Q: The target is sulfur reduction protein DsrE: MSDSKIAVVIYEPIGSDASRVYRGLKTALEFKQAGDNVVVVFDGSGVESLAAISDPSHKMNPLAVALQDNILGACGFCVTSHQVSDPIATGGWPLLTDNKGEASIRNLVVDGYQILNF

The starting nanobody, numbered sequentially like the target, is: QLQLVESGGGLVQAGGSLRLSCTASGSIYSMGWFRQGPGKEREFVAYIYLIDDRKYYADSVKGRFTISRDNAKNTLYLQMNSLKSEDTAVYYCAAVVRVGGSYRRVWGKGTRVTVSS

Folding the sequences together gives this model.
């Protein structure tokens, strides 16, 4: 049995076609349901996607709820620069600031996570 | 072992006050309060970002609840005033901590608050 450590990093902003964000979240859910150690990180423009799906009326909000314990958070600098601080905070999502105010993808790799980018 | 320990819950009459505490061991990067009422999903209550002390509240608690932190003690507080029956819930402390070189989101076991009319 594999004891995989997976980090799903979502860079894709949510637009009219949200397929890449959806595939990222569904992939994370597949690993979660298999019992794997999976975390989800929203980085770059992907912080806009977390902001959008945090709204309970959003069609993908159920995926955010299903993954609420796996979503590690969003890049702190990116949340500010993309002007989504309020919806991220209202969703109760942490900010990742380990790389001088930004999320540290390197720390995930050093800790043994395989990185899947979306 | 990293732990979040909540305290301060109890039974209180509507209009009353309670103060919740959450003490953490280890390195903490952000902290917040969540709650789960009967038959409801866990919901955000208040959050504090430790880098700049920015505070955020759910609309349902603004003006009544205050989040604060004692930096020296790794302790998070939630002052709850003007309590309503709708505030009845198990209240959870949540934090992002660093374990094995990575951030992880951890939850406390919860403290029950019951607001009677």
């Amino acid at each position: 049995m594999s004891d995989s450590k997976i980090a799903v990093v979502i860079y894709e902003p949510i637009g009219s076609d949200a397929s890449r964000v959806y595939r990222g979240l569904k992939t994370a859910l597949e690993f979660k349901q298999a019992g794997d150690n999976v975390v989800v990180v929203f980085d770059g423009s992907g912080v806009e996607s977390l902001a959008a799906i945090s709204d309970p009326s959003h069609k993908m909000n159920p995926l955010a709820v299903a993954l609420q314990d796996n979503i590690l958070g969003a890049c702190g600098f990116c949340v500010t620069s993309h002007q989504v601080s309020d919806p991220i905070a209202t969703g109760g999502w942490p900010l990742l600031t380990d790389n001088k105010g930004e999320a540290s993808i390197r720390n995930l790799v050093v800790d043994g996570y395989q990185i899947l980018n979306f | 072992q990293l732990q979040l320990v909540e305290s301060g819950g109890g039974l209180v009459q509507a209009g009353g006050s309670l103060r919740l505490s959450c003490t953490a061991s280890g390195s903490i990067y952000s902290m917040g309060w969540f709650r789960q009422g009967p038959g409801k999903e866990r919901e955000f209550v208040a959050y504090i970002y430790l880098i700049d002390d920015r505070k955020y509240y759910a609309d349902s608690v603004k003006g009544r609840f205050t989040i604060s932190r004692d930096n020296a003690k790794n302790t998070l507080y939630l002052q709850m005033n003007s309590l309503k029956s709708e505030d009845t819930a198990v209240y959870y402390c949540a934090a992002v901590v660093r374990v094995g070189g990575s951030y992880r989101r951890v939850w406390g076991k919860g403290t029950r608050v019951t607001v009677s009319s």

A: All structures and binding outcomes here are computed predictions, not measurements.

Q: Would a nanobody with R98→N, R104→H and R105→Y beat the starting design at binding?

A: The arginines have no assignable contacts, since the start has no reliable placement on the target. The two designs would probably be even, so the start remains the working design. Y105 hydrogen-bonds to the target's N61 and P56 backbone and rests against P62, while H104 grazes target P62 and N98 grazes Q33. These contacts bring no evident advantage.

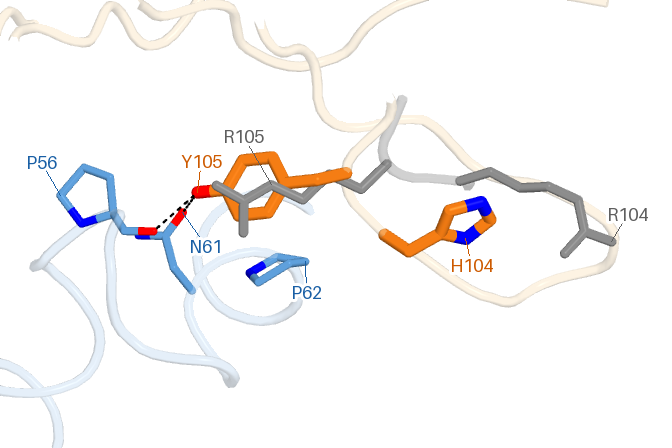
R105→Y and R104→H near target P56, N61 and P62, with the old binder overlaid on the new pose, old side chains gray, new ones orange and target residues blue. Dashes in these pictures mark polar contacts in a single prediction; the description keeps to bonds found in a majority of the models.

Q: How do Y29→E and Y103→N affect recognition of the target?

A: Neither tyrosine has a dependable position to begin with. Predicted recognition looks essentially the same, and neither substitution is kept. E29 finds no lasting partner, and N103 only brushes target L72 and L96.

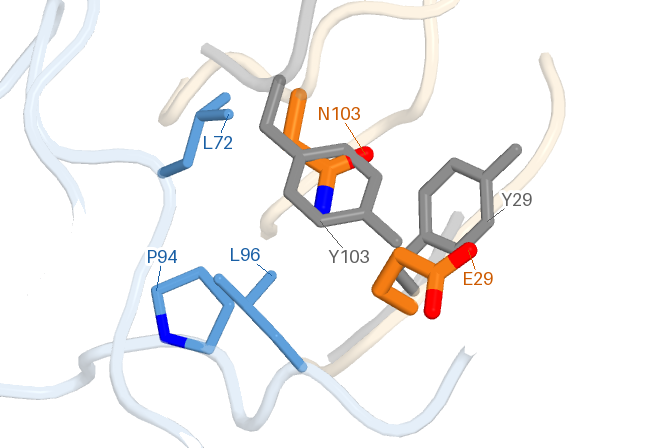
Y103→N and Y29→E with target L72, P94 and L96, the old binder overlaid on the new pose.

Q: What does G101→T do to the interaction?

A: G101 has no defined contacts either. The substitution tightens the modelled interaction, and this becomes the working design. T101 hydrogen-bonds to target K5 through both backbone and side chain and lies against target D111. Threonine's hydroxyl and branched shape may help settle a flexible loop.

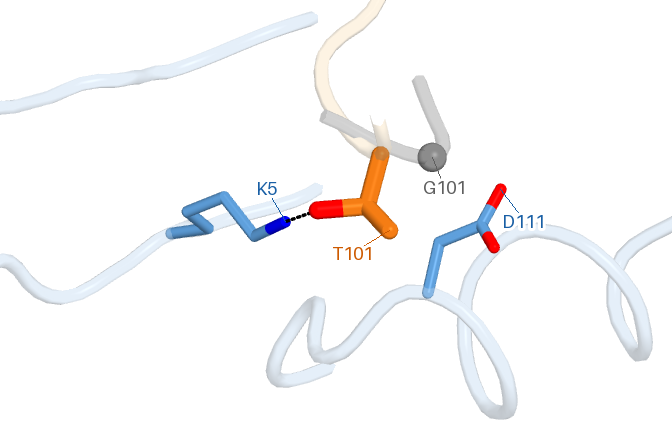
G101→T beside target K5 and D111, the old binder overlaid on the new pose.

Q: Do T101→N and R105→M improve, impair or maintain binding?

A: T101 holds target K5 and D111, while R105 hydrogen-bonds to the target's G92 backbone and leans on W93. The pair is predicted to impair binding severely, and no reliable placement remains. Methionine cannot donate arginine's side-chain hydrogen bond, though either substitution could be responsible.

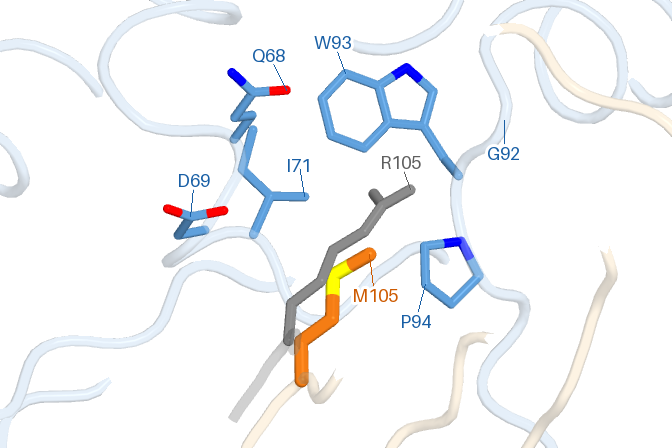
R105→M near target Q68, G92, W93 and P94.

Q: Do Y47→H, Y56→L and R98→H give better affinity than the working design has?

A: Y47 sits against target P94, Y56 against target A89, and R98 forms a salt bridge with target D111. Predicted affinity is poorer, and the binding position becomes uncertain. Smaller side chains may cover the surface less well, and the mostly neutral histidine is a weak replacement in a salt bridge.

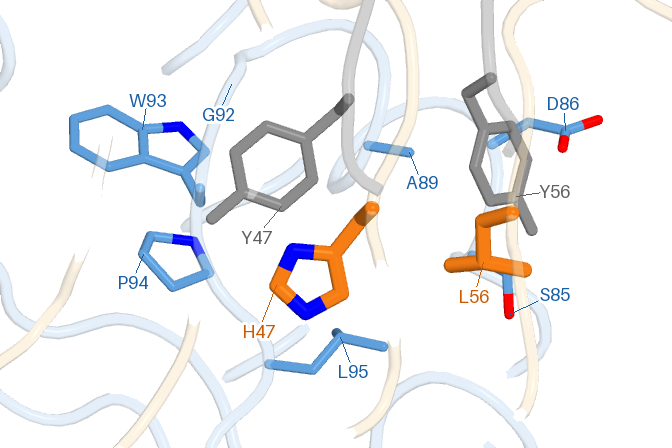
Y47→H and Y56→L near target D86, A89, G92 and P94.

Q: If built, would a design with S102→L and Y103→N bind better?

A: S102 hydrogen-bonds to target N37. Y103 nestles among target L72, L108, D111 and Y113, hydrogen-bonding to the last two. This design is expected to fall short, and its contacts cannot be trusted. Losing a large ring from a fairly hydrophobic patch is a plausible cause, but the two effects are not separated.

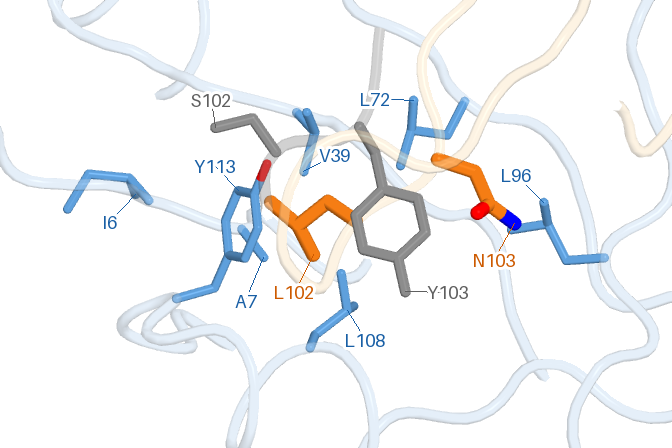
Y103→N and S102→L overlaid on the earlier pose, near target V39, L72, L108 and Y113.

Q: What is the effect of T101→N alone on recognition?

A: Again, T101 engages target K5 and D111. Predicted recognition suffers, and the nanobody has no settled position. Asparagine can also form hydrogen bonds, so threonine's shape probably matters in this pose. The loss is milder than when R105→M accompanies it, suggesting that R105 contributes too.

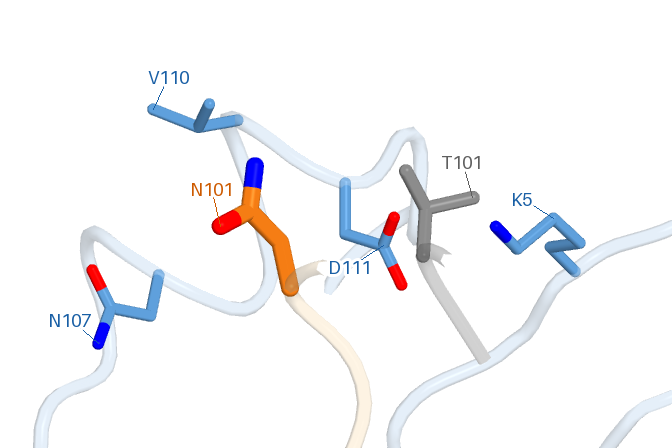
T101→N near target K5, N107, V110 and D111.

Q: How does the interaction respond to Y47→W, I51→Q and Y56→I?

A: The original residues rest on target P94, T97 and A89, respectively. The modelled interaction loosens greatly, leaving no credible pose. A bulkier ring, a new polar group and a lost ring could each disturb the fit.

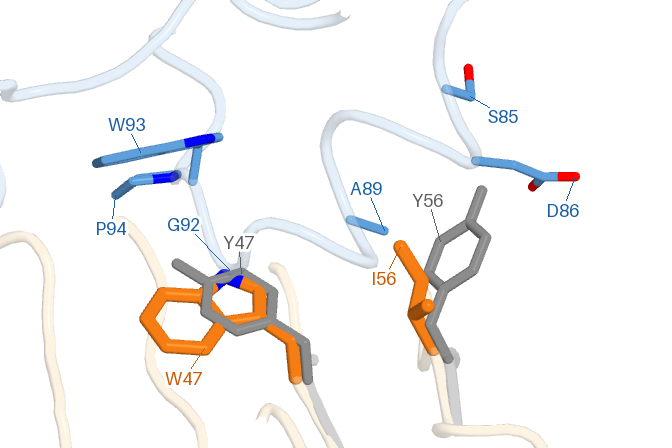
Y47→W and Y56→I overlaid on the earlier pose, near target D86, A89, G92 and P94.

Q: What is your estimate for binding with S30→V and R105→W?

A: S30 touches target P94, and R105 engages the target's G92 backbone and W93. Binding is predicted to be impaired, with no dependable new contacts. Rigid tryptophan may be unable to reach that backbone as arginine does, although valine could also be at fault. The working design still carries only G101→T.

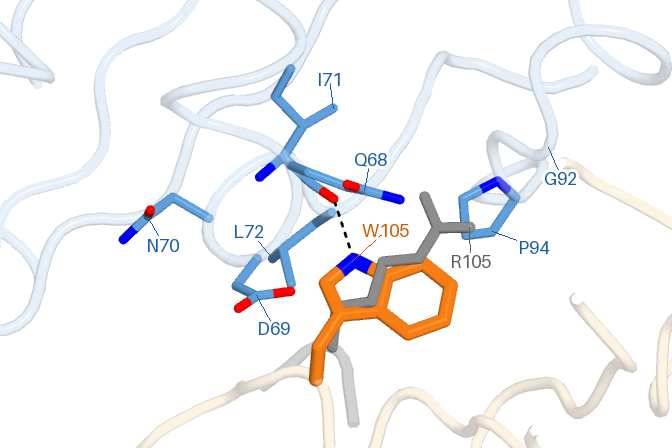
R105→W near target Q68, L72, G92 and P94.

Q: Do Y29→E and V96→A raise affinity over the working design?

A: Y29 lies against target D98, and V96 against target P94. Predicted affinity is far better, and both substitutions join the working design. E29 contacts target P94 and L95 and hydrogen-bonds to the L95 backbone, while A96 still meets P94.

The pose also shifts. Binder Y47 leaves P94 to rest on target G92 and bond to its backbone, and binder Y56 gains target D86. The salt bridge from R98 to target D111 disappears, as does the backbone bond from T101 to target K5. Glutamate suits an exposed backbone NH, and alanine may make room for the shift. Y29→E brought no gain earlier alongside Y103→N, so context probably matters, and neither substitution earns sole credit.

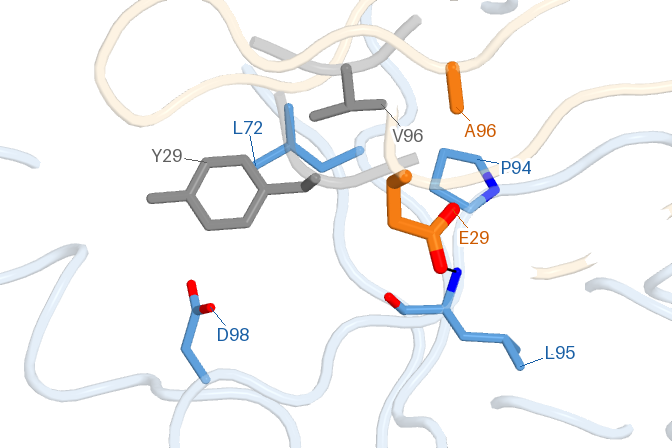
Y29→E and V96→A with target L72, P94, L95 and D98.

Q: Would S30→G, R98→K and T101→P outdo this working design?

A: S30 now only grazes target P94, binder R98 forms a salt bridge with target D98, and T101 lies against target D111. The design is expected to fall far short, and its placement is unreliable. Glycine and proline both alter backbone preferences, so either loop may lose its shape.

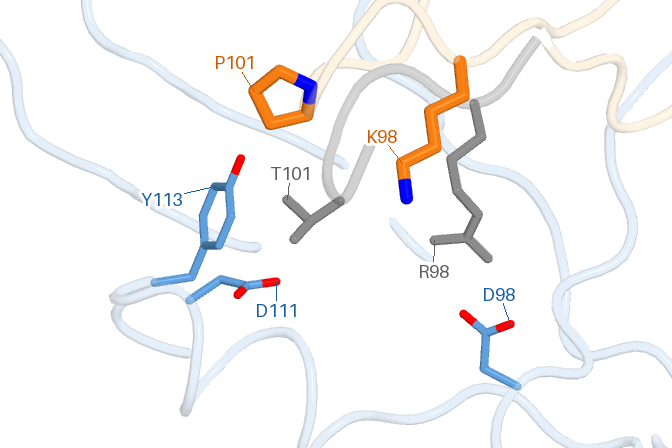
T101→P and R98→K overlaid on the earlier pose, near target D98, D111 and Y113.

Q: How does recognition fare with S30→G and S102→L?

A: S30 brushes target P94, and S102 rests on target L72. Predicted recognition suffers badly. G30 has no stable contact, while L102 reaches target L72, L108 and Y113. Binder F34 gains target G91, but Y47 loses its bond to the target's G92 backbone and Y103 loses target P94. S30→G is common to this design and the previous one, so added flexibility there is a suspect.

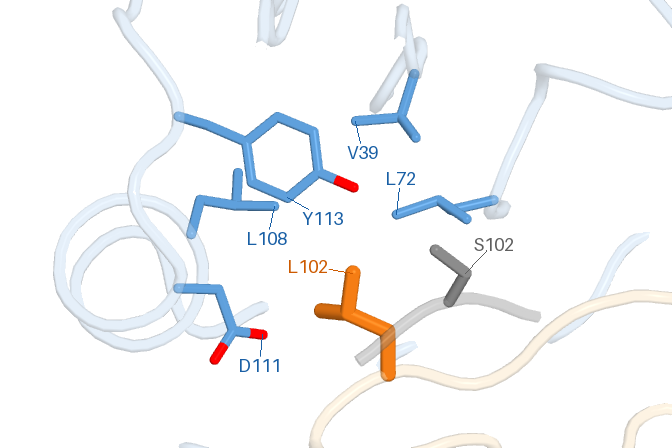
S102→L among target V39, L72, L108, D111 and Y113.

Q: What do R98→K, T101→P and S102→L do to the interaction?

A: R98 pairs with target D98, T101 meets target D111, and S102 meets target L72. The modelled interaction tightens, and all three enter the working design. K98 has no steady partner and P101 hardly reaches D111, but L102 lies against target L72 and Y113. Binder R105 gains packing against target G92, while Y103 loses target P94.

Leucine's fit to a hydrophobic patch may explain the gain, though it is not isolated. Each of these substitutions also appears in a poorly faring design with S30→G, which strengthens the case against that glycine.

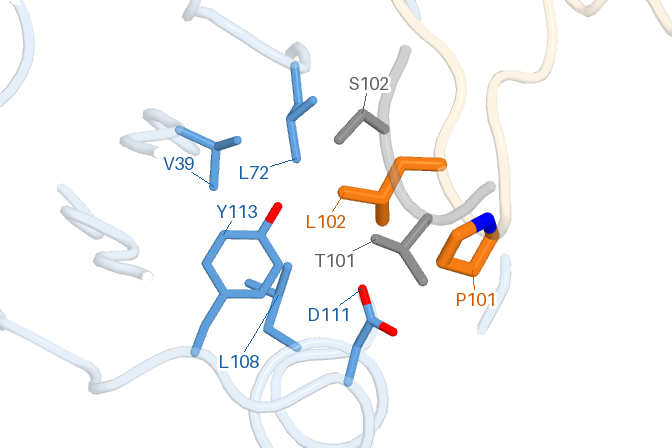
S102→L and T101→P near target L72, L108, D111 and Y113.

Q: Is I28→V likely to improve, impair or maintain binding?

A: I28 makes no persistent contact with the target. Predicted binding is maintained, and the working design keeps isoleucine. V28 makes no such contact either, so the trimming probably goes unfelt at the interface.

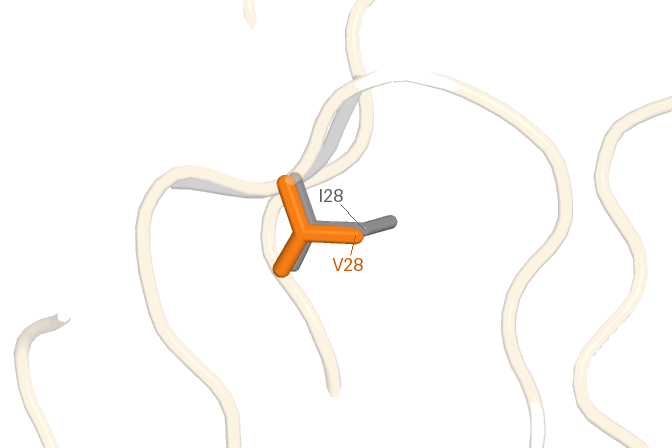
I28→V, with no target residue close enough to draw.

Q: Do P101→G and Y103→N give better affinity?

A: P101 only skims target D111, and Y103 target L72. Predicted affinity is poorer. G101 grazes target D98, N103 brushes target L72, P94, L95 and L96, and binder K98 gains a salt bridge with target D98. The contacts do not explain the loss; perhaps the replaced residues support the loop's shape.

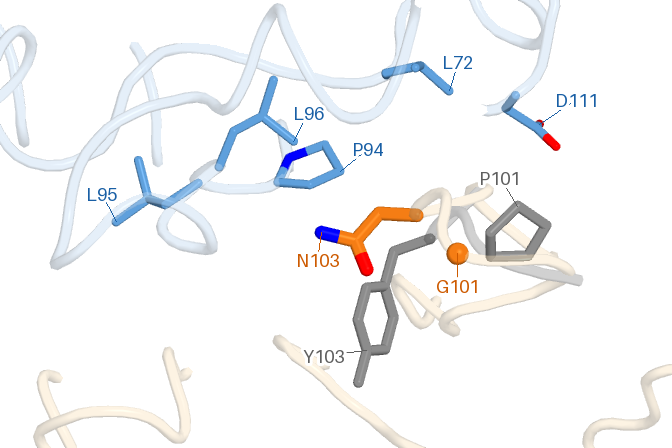
Y103→N and P101→G near target L72, P94, L95, L96 and D111.

Q: Would a D53→G design beat the working design?

A: D53 has no regular partner on the target. The two are expected to be even, so aspartate stays. G53 has no partner either, which probably explains the tolerance.

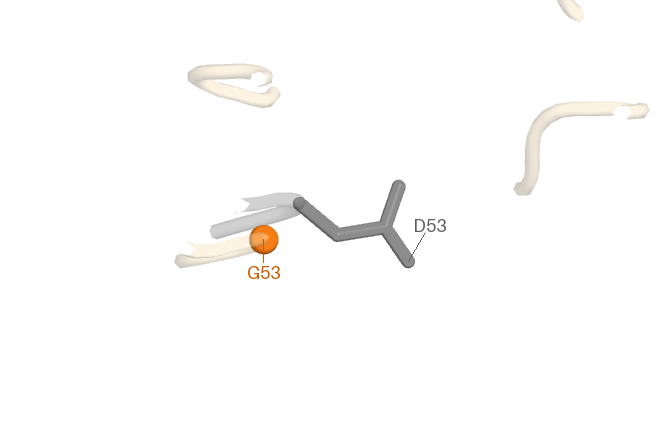
D53→G, with no target residue near enough to show.

Q: How do V97→I and P101→G affect recognition?

A: V97 has no lasting target contact, and P101 lightly touches target D111. Predicted recognition is essentially unchanged, and neither substitution is kept. I97 remains unengaged, and G101 grazes target D98. Proline thus seems dispensable, making Y103→N the likelier cause of the loss when it accompanies P101→G.

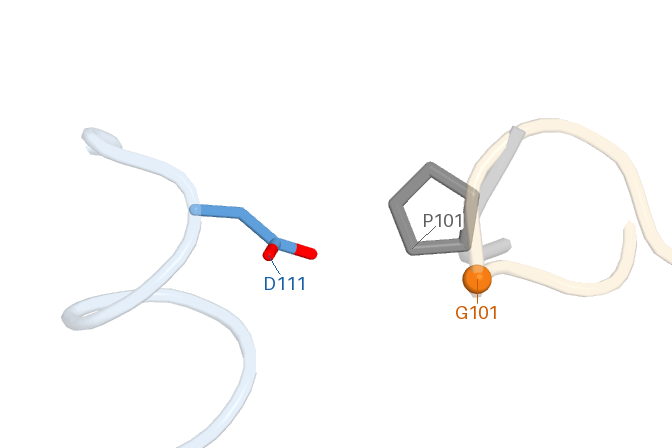
P101→G beside target D111.

Q: Which design is best overall?

A: The one carrying Y29→E, V96→A, R98→K, G101→P (by way of threonine) and S102→L. It is predicted to bind far better than the start, with a confidently modelled interface.

Its sequence is: QLQLVESGGGLVQAGGSLRLSCTASGSIESMGWFRQGPGKEREFVAYIYLIDDRKYYADSVKGRFTISRDNAKNTLYLQMNSLKSEDTAVYYCAAAVKVGPLYRRVWGKGTRVTVSS

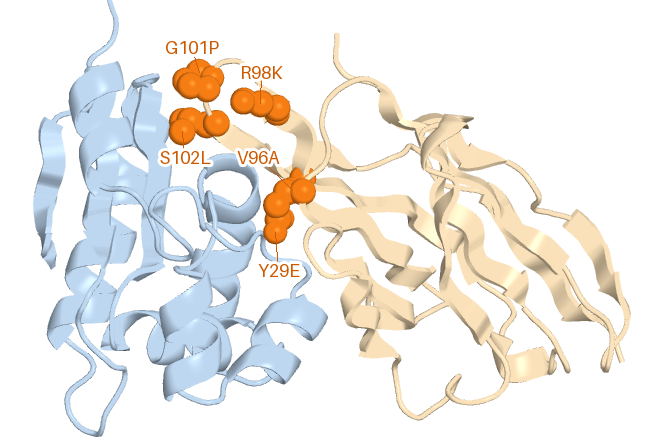
The whole final complex, with the target pale blue, the binder pale orange and side chains that differ from the start as orange spheres.

Q: What does this target want from a binder?

A: The predictions favor hydrogen bonds to the backbone of the target's G91 to L95 loop, supplied by binder E29, Y47, Y49 and R105, with a small A96 against target P94. Aromatic side chains surround these bonds: F34 on target G91 and G92, F44 on T90, and Y56 on the helical S85, D86 and A89. At the target's L72 and Y113 patch, the predictions favor hydrophobic L102 alongside R104, which rests on L72 and hydrogen-bonds to Y113. Binder W107 adds a bond to target Q68. For F34, F44, Y49 and W107, the evidence is modelled contacts alone.

Binder positions 28, 53, 97 and, in the final pose, 101 tolerate the substitutions tried on the best design, and a salt bridge from position 98 appears unnecessary. The predictions argue against glycine at 30, replacing R105, or giving up the tyrosines at 47, 56 and 103, though these warnings come from combined substitutions. S30 and Y103 suggest that a residue with little direct contact can still be worth keeping.